How does a binder take hold of a surface that mixes positive, negative and uncharged groups? Charged side chains are comfortable in water, and covering them is costly unless they receive a suitable partner. Our site poses this problem, with arginines and acidic residues sharing a helical patch bordered by loops. It belongs to a methylated-DNA-[protein]-cysteine S-methyltransferase DNA binding domain-containing protein from Alphaproteobacteria.

Target sequence: MTRTYKSFEAIYALVKEVPPGQAASYGMIASLIQGATARIVGYAMAATPEGQGIPWQRIINSAGKISERDGATRQRDRLTAEGIAFTKSGKVDWKKCRWEGPSEAWLEIHKVDFMDFLEIQSKWPGR

The starting binder is a nanobody (VHH): DVQLVESGGGLVHPGGSLRLSCAASGRTSSINLMGWFRQAPGKDREFVAAIWLDDGGPYYADSVQGRFTISRDNDKNSVYLQMNSLKPEDTAVYYCAAATRPGVMKLPESYDYWGRGTQVTVSS

Modelled complex:
Amino acid sequence: MTRTYKSFEAIYALVKEVPPGQAASYGMIASLIQGATARIVGYAMAATPEGQGIPWQRIINSAGKISERDGATRQRDRLTAEGIAFTKSGKVDWKKCRWEGPSEAWLEIHKVDFMDFLEIQSKWPGR
Amino acid sequence: DVQLVESGGGLVHPGGSLRLSCAASGRTSSINLMGWFRQAPGKDREFVAAIWLDDGGPYYADSVQGRFTISRDNDKNSVYLQMNSLKPEDTAVYYCAAATRPGVMKLPESYDYWGRGTQVTVSS
């Protein structure tokens, strides 16, 4: 059973599973939350409350780039500080930094079947 | 043009606590990231913790996660390291560091300014 989208809280809880030095696409996050879309995840990242340890910087587009916007430099600096490298074209190397999914504990708590998770994961960028 | 001064080090028994402080002075407006490194005798300087000054986003080395807490007080241009459940392996000189430009936070080379260090000794 995948976690159903009801508020940004579900998105934030999942995003907290992405450790420093790794990145996920908006679609990767959405793929683990029923009813969420990449666009909804983007809105949640833009609305991130301070002081809750939500690593909004680790969510980028599926091409491995940070969209040009106010705050793009801040996001890039944060990812660089966490050890993620960008090419001259502004892309990450998904093979080196792609988040591989939440912990087994997260999957158990949210009742996500491991084989279902593997099928979802098989469609993630850089595969 | 930036000076970092550590304080709060000392001698403590295993399981004890210490709180380190680092006060920044001088031209501090360009500092975005501050952190703590430590160096035990005969070992390389290693990353302990760092904090973003703009929103307080903290980072920790695996060896201290859950035991140490980094915090900031921008009004006092200071960062703090609360060290709980101290172990003999935590014995080291602790250095405050500040970065003014992008770089990998776990690498000492990414930091432009350093304090002189404060000794922490955890012993029976």
């Amino acid at each position: 059973m995948t976690r159903t989208y009801k508020s940004f809280e579900a998105i934030y809880a999942l995003v907290k599973e992405v450790p420093p030095g790794q990145a996920a696409s908006y679609g990767m996050i959405a793929s683990l939350i029923q009813g969420a879309t990449a666009r909804i995840v983007g809105y949640a990242m833009a609305a991130t409350p301070e002081g809750q340890g939500i690593p909004w910087q680790r969510i980028i587009n599926s091409a491995g780039k940070i969209s040009e916007r106010d705050g793009a430099t801040r996001q890039r600096d944060r990812l660089t500080a966490e050890g993620i490298a960008f090419t001259k074209s502004g892309k990450v190397d998904w093979k080196k930094c792609r988040w591989e999914g939440p912990s087994e504990a997260w999957l158990e708590i949210h009742k996500v079947d491991f084989m279902d998770f593997l099928e979802i994961q098989s469609k993630w960028p850089g595969r | 043009d930036v000076q970092l001064v550590e304080s709060g080090g000392g001698l403590v028994h295993p399981g004890g606590s210490l709180r380190l402080s680092c006060a920044a002075s001088g031209r501090t407006s360009s500092i975005n990231l501050m952190g703590w490194f430590r160096q035990a005798p005969g070992k390389d300087r290693e990353f302990v913790a760092a904090i973003w000054l703009d929103d307080g986003g903290p980072y920790y080395a695996d060896s201290v996660q859950g035991r140490f807490t980094i915090s900031r007080d921008n009004d006092k241009n200071s960062v703090y390291l609360q060290m709980n459940s101290l172990k003999p392996e935590d014995t080291a000189v602790y250095y405050c560091a500040a970065a003014t430009r992008p770089g990998v936070m776990k690498l000492p080379e990414s930091y432009d300014y350093w304090g002189r260090g404060t000794q922490v000794t955890v012993s029976s």

Residues are numbered sequentially along each chain, without an antibody numbering scheme. Every structure and every effect on binding described here comes from computation, and none from experiment.

The nanobody meets the target through two loops. In CDR2, Trp52, Asp54, Asp55 and Tyr59 make contact, with Trp52 lying against the target's Arg78 and Ala81. In CDR3, Pro102, Val104 and Met105 do so. Each step makes one substitution in the best design so far and is compared with that design.

## Step 1: G103E

The binder's Gly103, in CDR3, only grazes the target's Thr80 and Ala81. What happens if G103E puts a long, acidic side chain here?

Result: The substitution is predicted to be severely damaging, and no reliable binding pose emerges. Glycine fits tight spaces and allows backbone angles that other residues resist, so the loop may depend on either property. We keep Gly103.

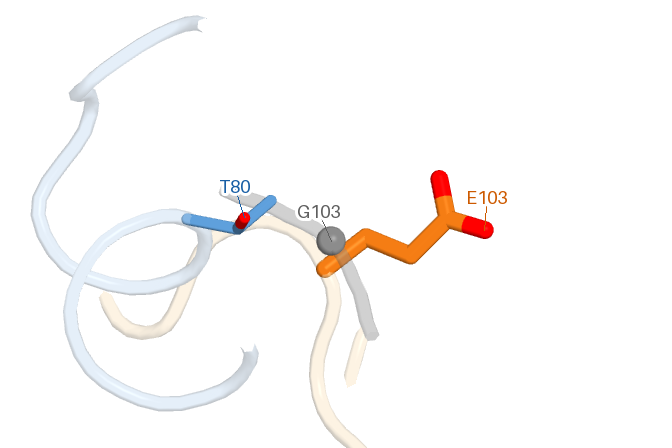
G103E beside the target's Thr80, with the old side chain in gray, the new one in orange and target residues in blue, as in all the close-ups. These views use one predicted model apiece and draw its polar contacts as dashes; the discussion ignores those that don't recur across predictions.

## Step 2: D54V

In CDR2, the binder's Asp54 forms salt bridges with the target's Arg74 and Arg78. How does the interface respond to D54V, which brings in a small hydrophobic residue?

Result: Severe damage is predicted, with no dependable placement of the binder. Valine offers the arginines neither charge nor hydrogen bonds, which probably explains the loss. Asp54 stays.

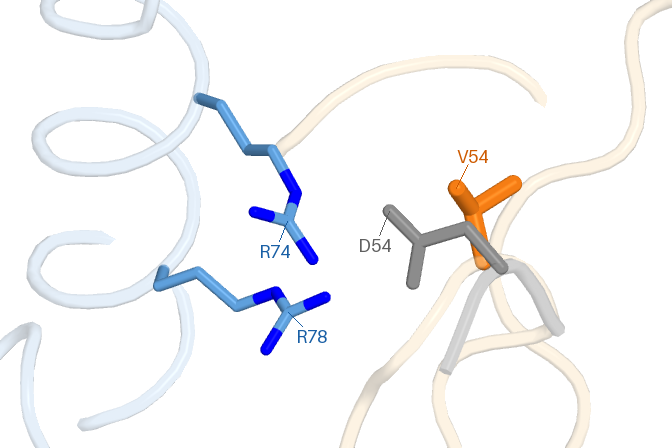
D54V with the target's Arg74 and Arg78, the variant laid onto the earlier design's pose.

## Step 3: L107R

The binder's Leu107 belongs to CDR3 but has no lasting contact with the target. Does it matter if L107R gives it a positive charge?

Result: The change is predicted to be tolerated, with binding about level. Arg107 does not engage the target either, which likely accounts for the indifference. Elsewhere, the binder's Tyr59 stops packing against the target's Pro20, at no evident cost. With nothing gained, Leu107 remains.

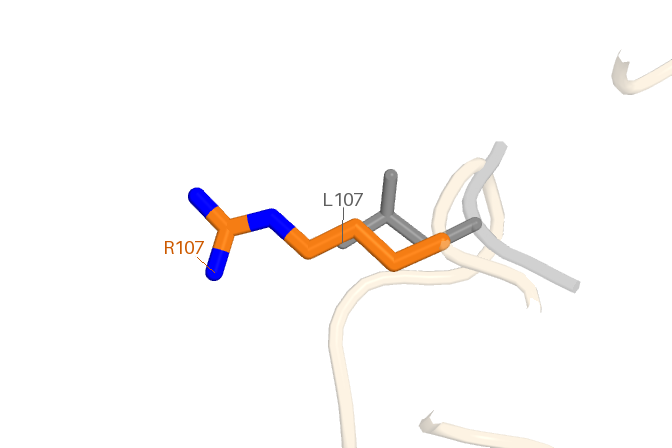
L107R, with no target residue near enough to be drawn.

## Step 4: Y59D

The binder's Tyr59, in CDR2, rests against the target's Pro20 and Glu82 and hydrogen-bonds to its Gln57 and Glu82. What should we expect from the short carboxylate of Y59D?

Result: This is predicted to be highly damaging, and the complex has no trustworthy pose. Aspartate lacks the ring's reach and the hydroxyl's ability to donate a hydrogen bond, and it may also repel Glu82. Tyr59 is retained.

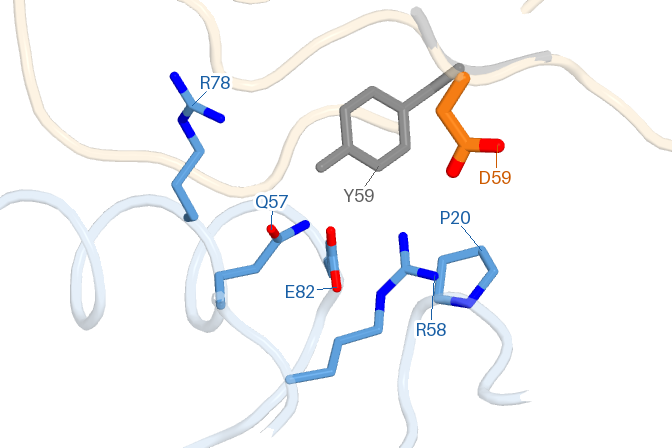
Y59D laid onto the earlier design's pose, with the target's Pro20, Gln57, Arg58, Arg78 and Glu82.

## Step 5: P102G

The binder's Pro102 presses against the target's Asp77 from CDR3. What follows when P102G trades a rigid ring for a flexible backbone?

Result: The trade is predicted to be plainly damaging. Gly102 keeps no stable contact with the target. Lost packing is a likely cause, and a looser loop may add to it. We stay with Pro102.

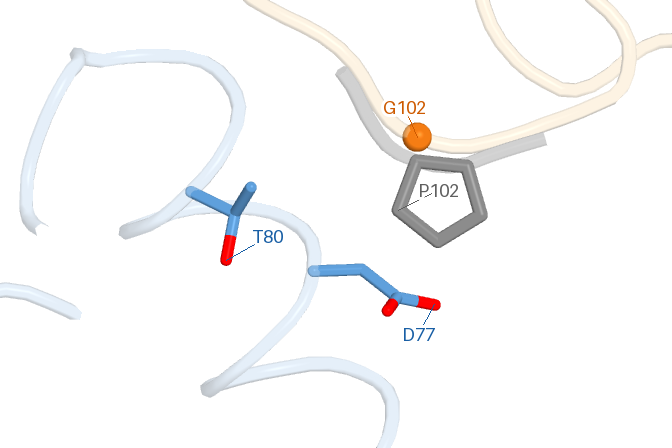
P102G near the target's Asp77 and Thr80.

## Step 6: E109G

The binder's Glu109, further along CDR3, has no persistent partner on the target. What does E109G do by removing its side chain and charge?

Result: Removal is predicted to be tolerated, leaving binding essentially unchanged. Gly109 likewise stays clear of the target, so the position seems to contribute little directly. The substitution is not carried forward.

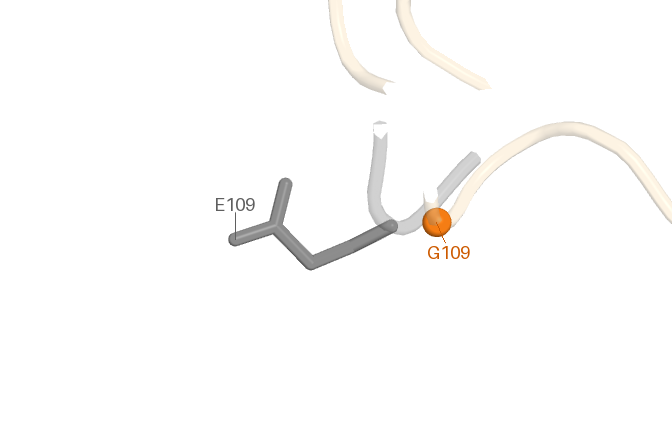
E109G, with no target residue within drawing range.

## Step 7: D54N

Return to the binder's Asp54 and its salt bridges to the target's Arg74 and Arg78. D54N keeps nearly the same shape but turns the carboxylate into a neutral amide. How do the two compare?

Result: Asparagine is predicted to be severely damaging, and no credible pose is found. Since both a hydrophobic residue and a close polar mimic fare badly, the negative charge is probably what matters. Asp54 stays.

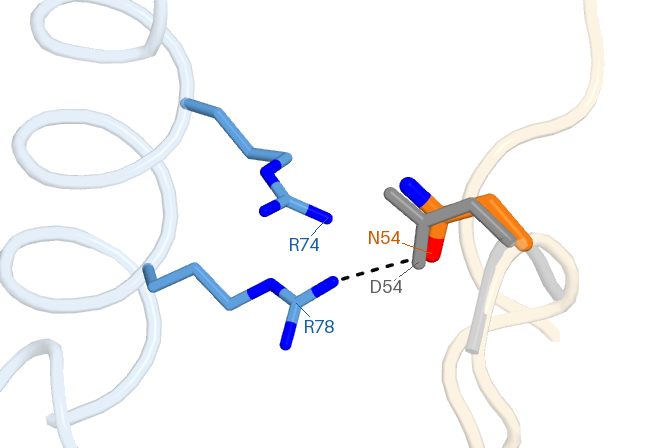
D54N beside the target's Arg74 and Arg78.

## Step 8: V104Y

The binder's Val104, in CDR3, lies against the target's Gly83. What does V104Y do by placing a large aromatic ring here?

Result: The ring is predicted to be clearly advantageous. Tyr104 keeps the contact with Gly83 and also packs against the target's Glu82. Glycine leaves the backbone exposed, and a flat ring can plausibly cover both that and the neighbouring residue. The V104Y variant becomes the best design so far.

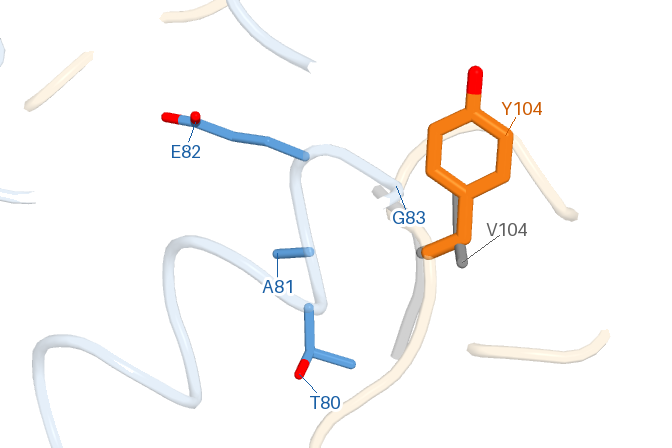
V104Y with the target's Thr80, Ala81, Glu82 and Gly83.

## Step 9: Y59R

In this new background, the binder's Tyr59 packs against the target's Glu82 and hydrogen-bonds to it. How does Y59R fare, with a positive side chain near that acid?

Result: The prediction is that arginine is plainly damaging. The binder adopts a different pose, in which Arg59 has no consistent target contact. Opposite charges do not guarantee a salt bridge, and tyrosine's particular geometry may help position the binder. We keep Tyr59.

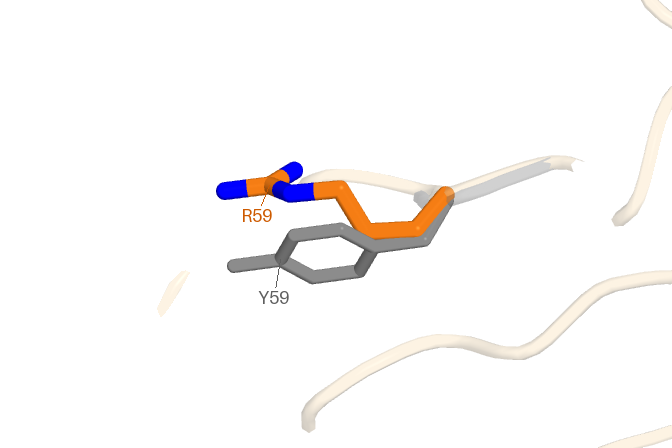
Y59R with the old binder laid onto the new pose and no target residue close enough to be drawn.

## Step 10: Y104R

The binder's Tyr104 covers the target's Glu82 and Gly83. What happens when Y104R offers a positive charge from this side?

Result: This substitution is predicted to be clearly damaging. Arg104 touches Gly83 but loses Glu82, while the binder's Asp55 picks up a contact with the target's Glu50. A broad ring seems to suit the spot better than a flexible, charged chain. Tyr104 stays.

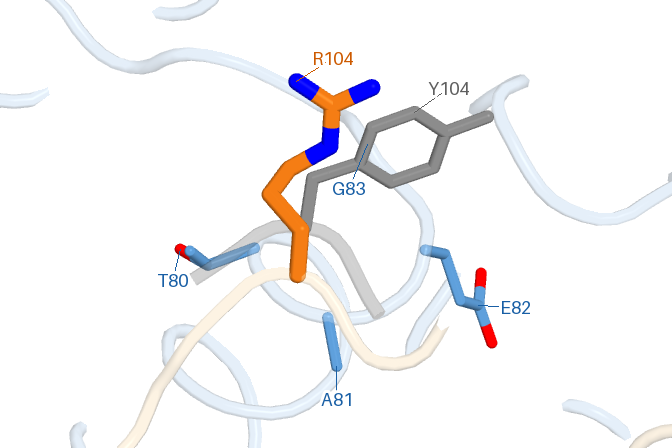
Y104R alongside the target's Thr80, Ala81, Glu82 and Gly83.

## Step 11: Y59F

The binder's Tyr59 both packs against and hydrogen-bonds to the target's Glu82. Y59F removes only the hydroxyl. How much does that group count?

Result: Its removal is predicted to be distinctly damaging. Phe59 packs against the target's Pro20 and Glu82, but the hydrogen bond is gone. Taken with the aspartate and arginine variants, this suggests that the position needs a donor held in place by a ring. Tyr59 remains.

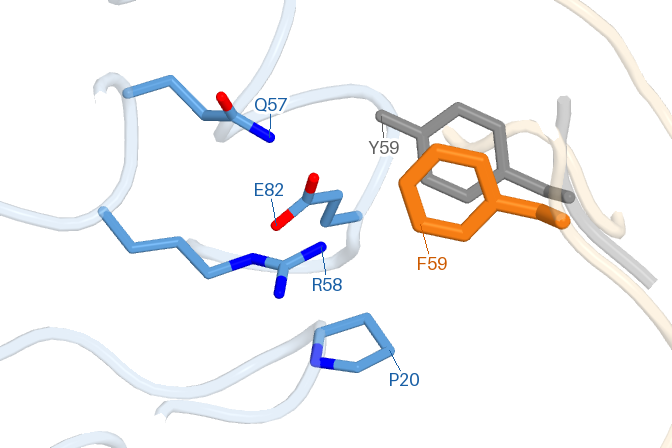
Y59F among the target's Pro20, Gln57, Arg58 and Glu82.

## Step 12: Y104P

Consider again the binder's Tyr104, resting on the target's Glu82 and Gly83. What about the compact, backbone-locking ring of Y104P?

Result: Proline is predicted to be very damaging. Pro104 loses both contacts and merely brushes the target's Thr80 and Ala81. It probably lacks the reach, and it may also bend CDR3 beside Met105, whose backbone bonds to the target. Tyr104 is retained.

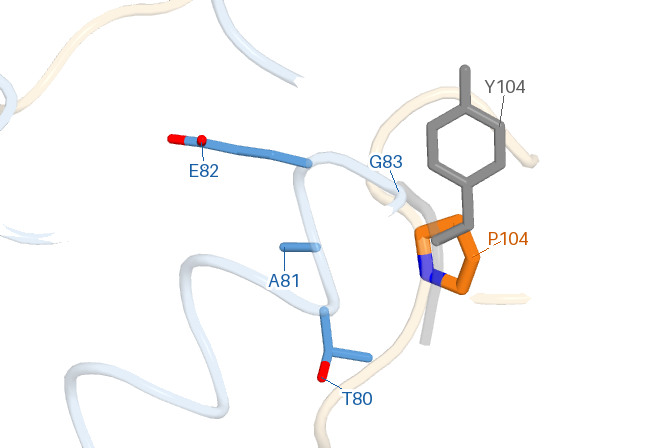
Y104P with the target's Thr80, Ala81, Glu82 and Gly83.

## Step 13: P102I

The binder's Pro102 sits against the target's Asp77. What does P102I do by exchanging its ring for a branched hydrocarbon?

Result: Isoleucine is predicted to be tolerated, with no real gain or loss. Ile102 packs against Asp77 and also the target's Thr80. Set beside the glycine variant, this suggests that some nonpolar bulk matters more than proline's ring itself. The best design so far keeps Pro102.

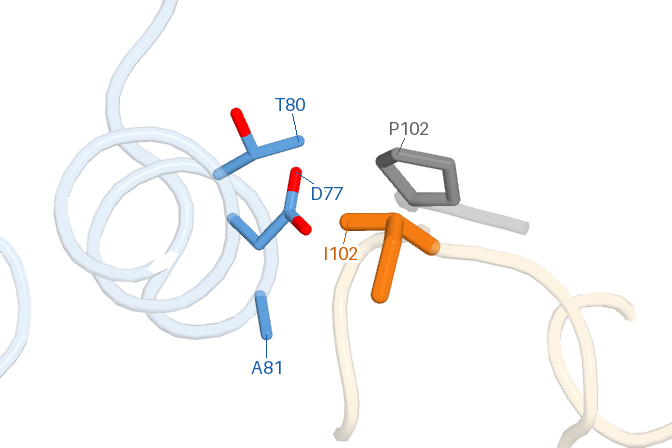
P102I near the target's Asp77, Thr80 and Ala81.

## Step 14: G103L

The binder's Gly103 still just skims the target's Thr80 and Ala81. How does an uncharged side chain, introduced by G103L, fare here?

Result: Leucine is predicted to be severely damaging. It makes only the same faint contacts, while the binder's Pro102 loses the target's Asp77. The binder's Asp55 also loses its salt bridge to the target's Arg74 and gains a hydrogen bond to the target's Trp56. With glutamate and leucine both costly, crowding or backbone strain is a likelier explanation than charge. Gly103 stays.

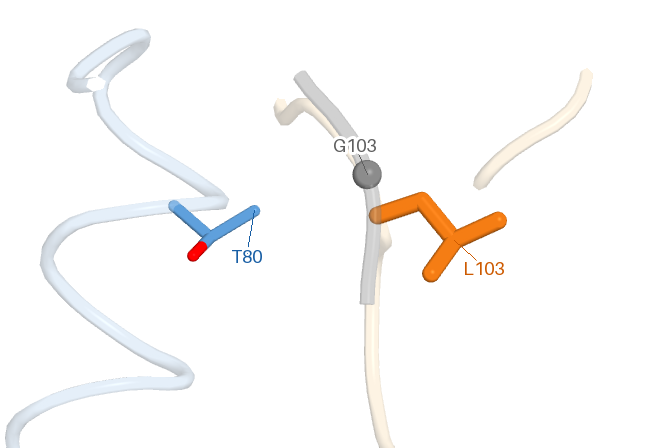
G103L beside the target's Thr80.

## Step 15: D55V

Like its neighbour Asp54, the binder's Asp55 forms salt bridges with the target's Arg74 and Arg78. What happens if D55V leaves that job to Asp54?

Result: The predicted effect is severely damaging, with no convincing pose. The aspartates appear to work as a pair, although valine alone cannot separate lost charge from altered loop shape. We keep Asp55.

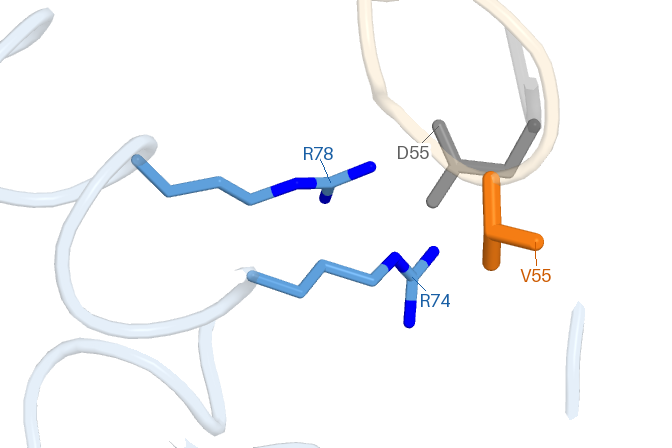
D55V laid onto the earlier design's pose, with the target's Arg74 and Arg78.

## Step 16: G57E

The binder's Gly57, in CDR2, makes no regular contact with the target. What comes of adding an acidic side chain through G57E?

Result: The addition is predicted to be clearly advantageous. Glu57 only lightly touches the target's Gly53 and Arg78, so direct contacts do not readily explain the gain. Extra negative charge near the arginine may help, though no salt bridge is seen. This variant, carrying V104Y and G57E, becomes the best design so far.

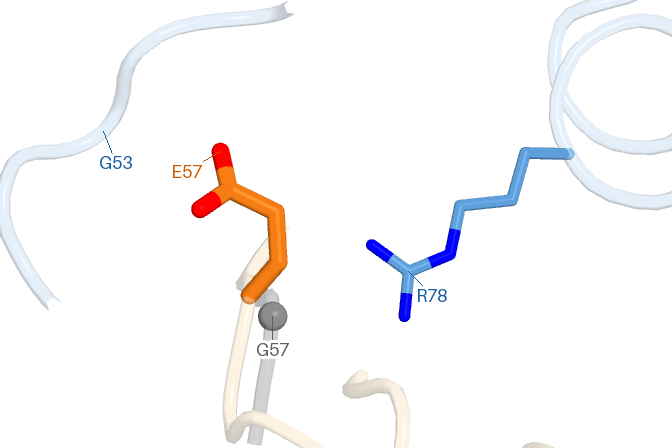
G57E with the target's Gly53 and Arg78.

## Step 17: M105L

The binder's Met105, in CDR3, packs against the target's Ala81, and their backbones share a hydrogen bond. How does the branched side chain of M105L compare?

Result: The swap is predicted to be tolerated, with little net change. Leu105 preserves both interactions, probably because it is similarly hydrophobic and the hydrogen bond needs no side-chain atoms. Elsewhere, the binder's Pro102 gains packing with the target's Thr80, and the binder's Tyr59 loses its hydrogen bond to the target's Gln57. Met105 stays.

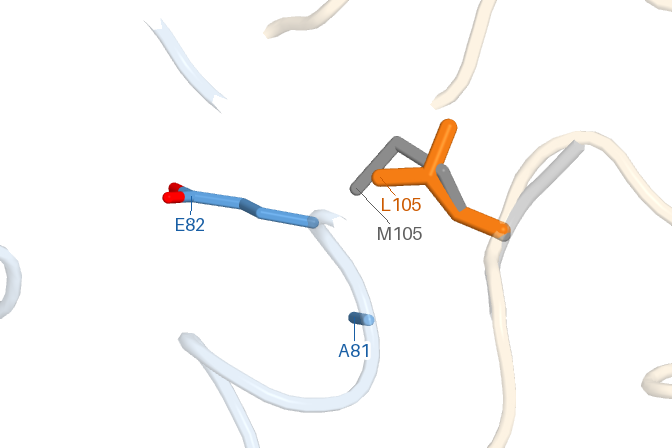
M105L next to the target's Ala81 and Glu82.

## What does this target want?

The best design overall carries G57E and V104Y. It has a confidently modelled interface and is predicted to bind far better than the starting nanobody.

Its sequence: DVQLVESGGGLVHPGGSLRLSCAASGRTSSINLMGWFRQAPGKDREFVAAIWLDDGEPYYADSVQGRFTISRDNDKNSVYLQMNSLKPEDTAVYYCAAATRPGYMKLPESYDYWGRGTQVTVSS

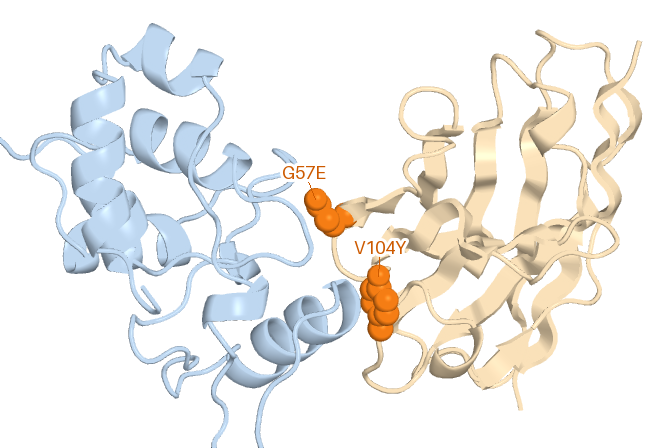
The whole final complex, with the target in pale blue, the binder in pale orange and the side chains that differ from the start as orange spheres.

In CDR2, the predictions favor aspartates at binder positions 54 and 55, facing the target's Arg74 and Arg78, with a glutamate nearby at binder position 57. They favor tyrosine at 59, where the ring packs against the target's Glu82 and the hydroxyl can hydrogen-bond to Glu82 and Gln57. The binder's Trp52 lies against the target's Arg78 and Ala81, but it was never varied, so its importance is untested.

In CDR3, they favor a close fit: proline or isoleucine at binder position 102 against the target's Asp77, glycine at 103, and tyrosine at 104 over the target's Glu82 and Gly83. Methionine or leucine serves at 105, keeping the packing and backbone hydrogen bond with the target's Ala81. Binder positions 107 and 109 make no steady contact and appear more permissive.

The predictions argue against neutralizing either aspartate, removing the hydroxyl of Tyr59, stripping the side chain from 102, adding bulk at 103 or putting proline at 104. They also discourage arginine at 59 or 104, where a nearby target glutamate is not enough to produce a salt bridge.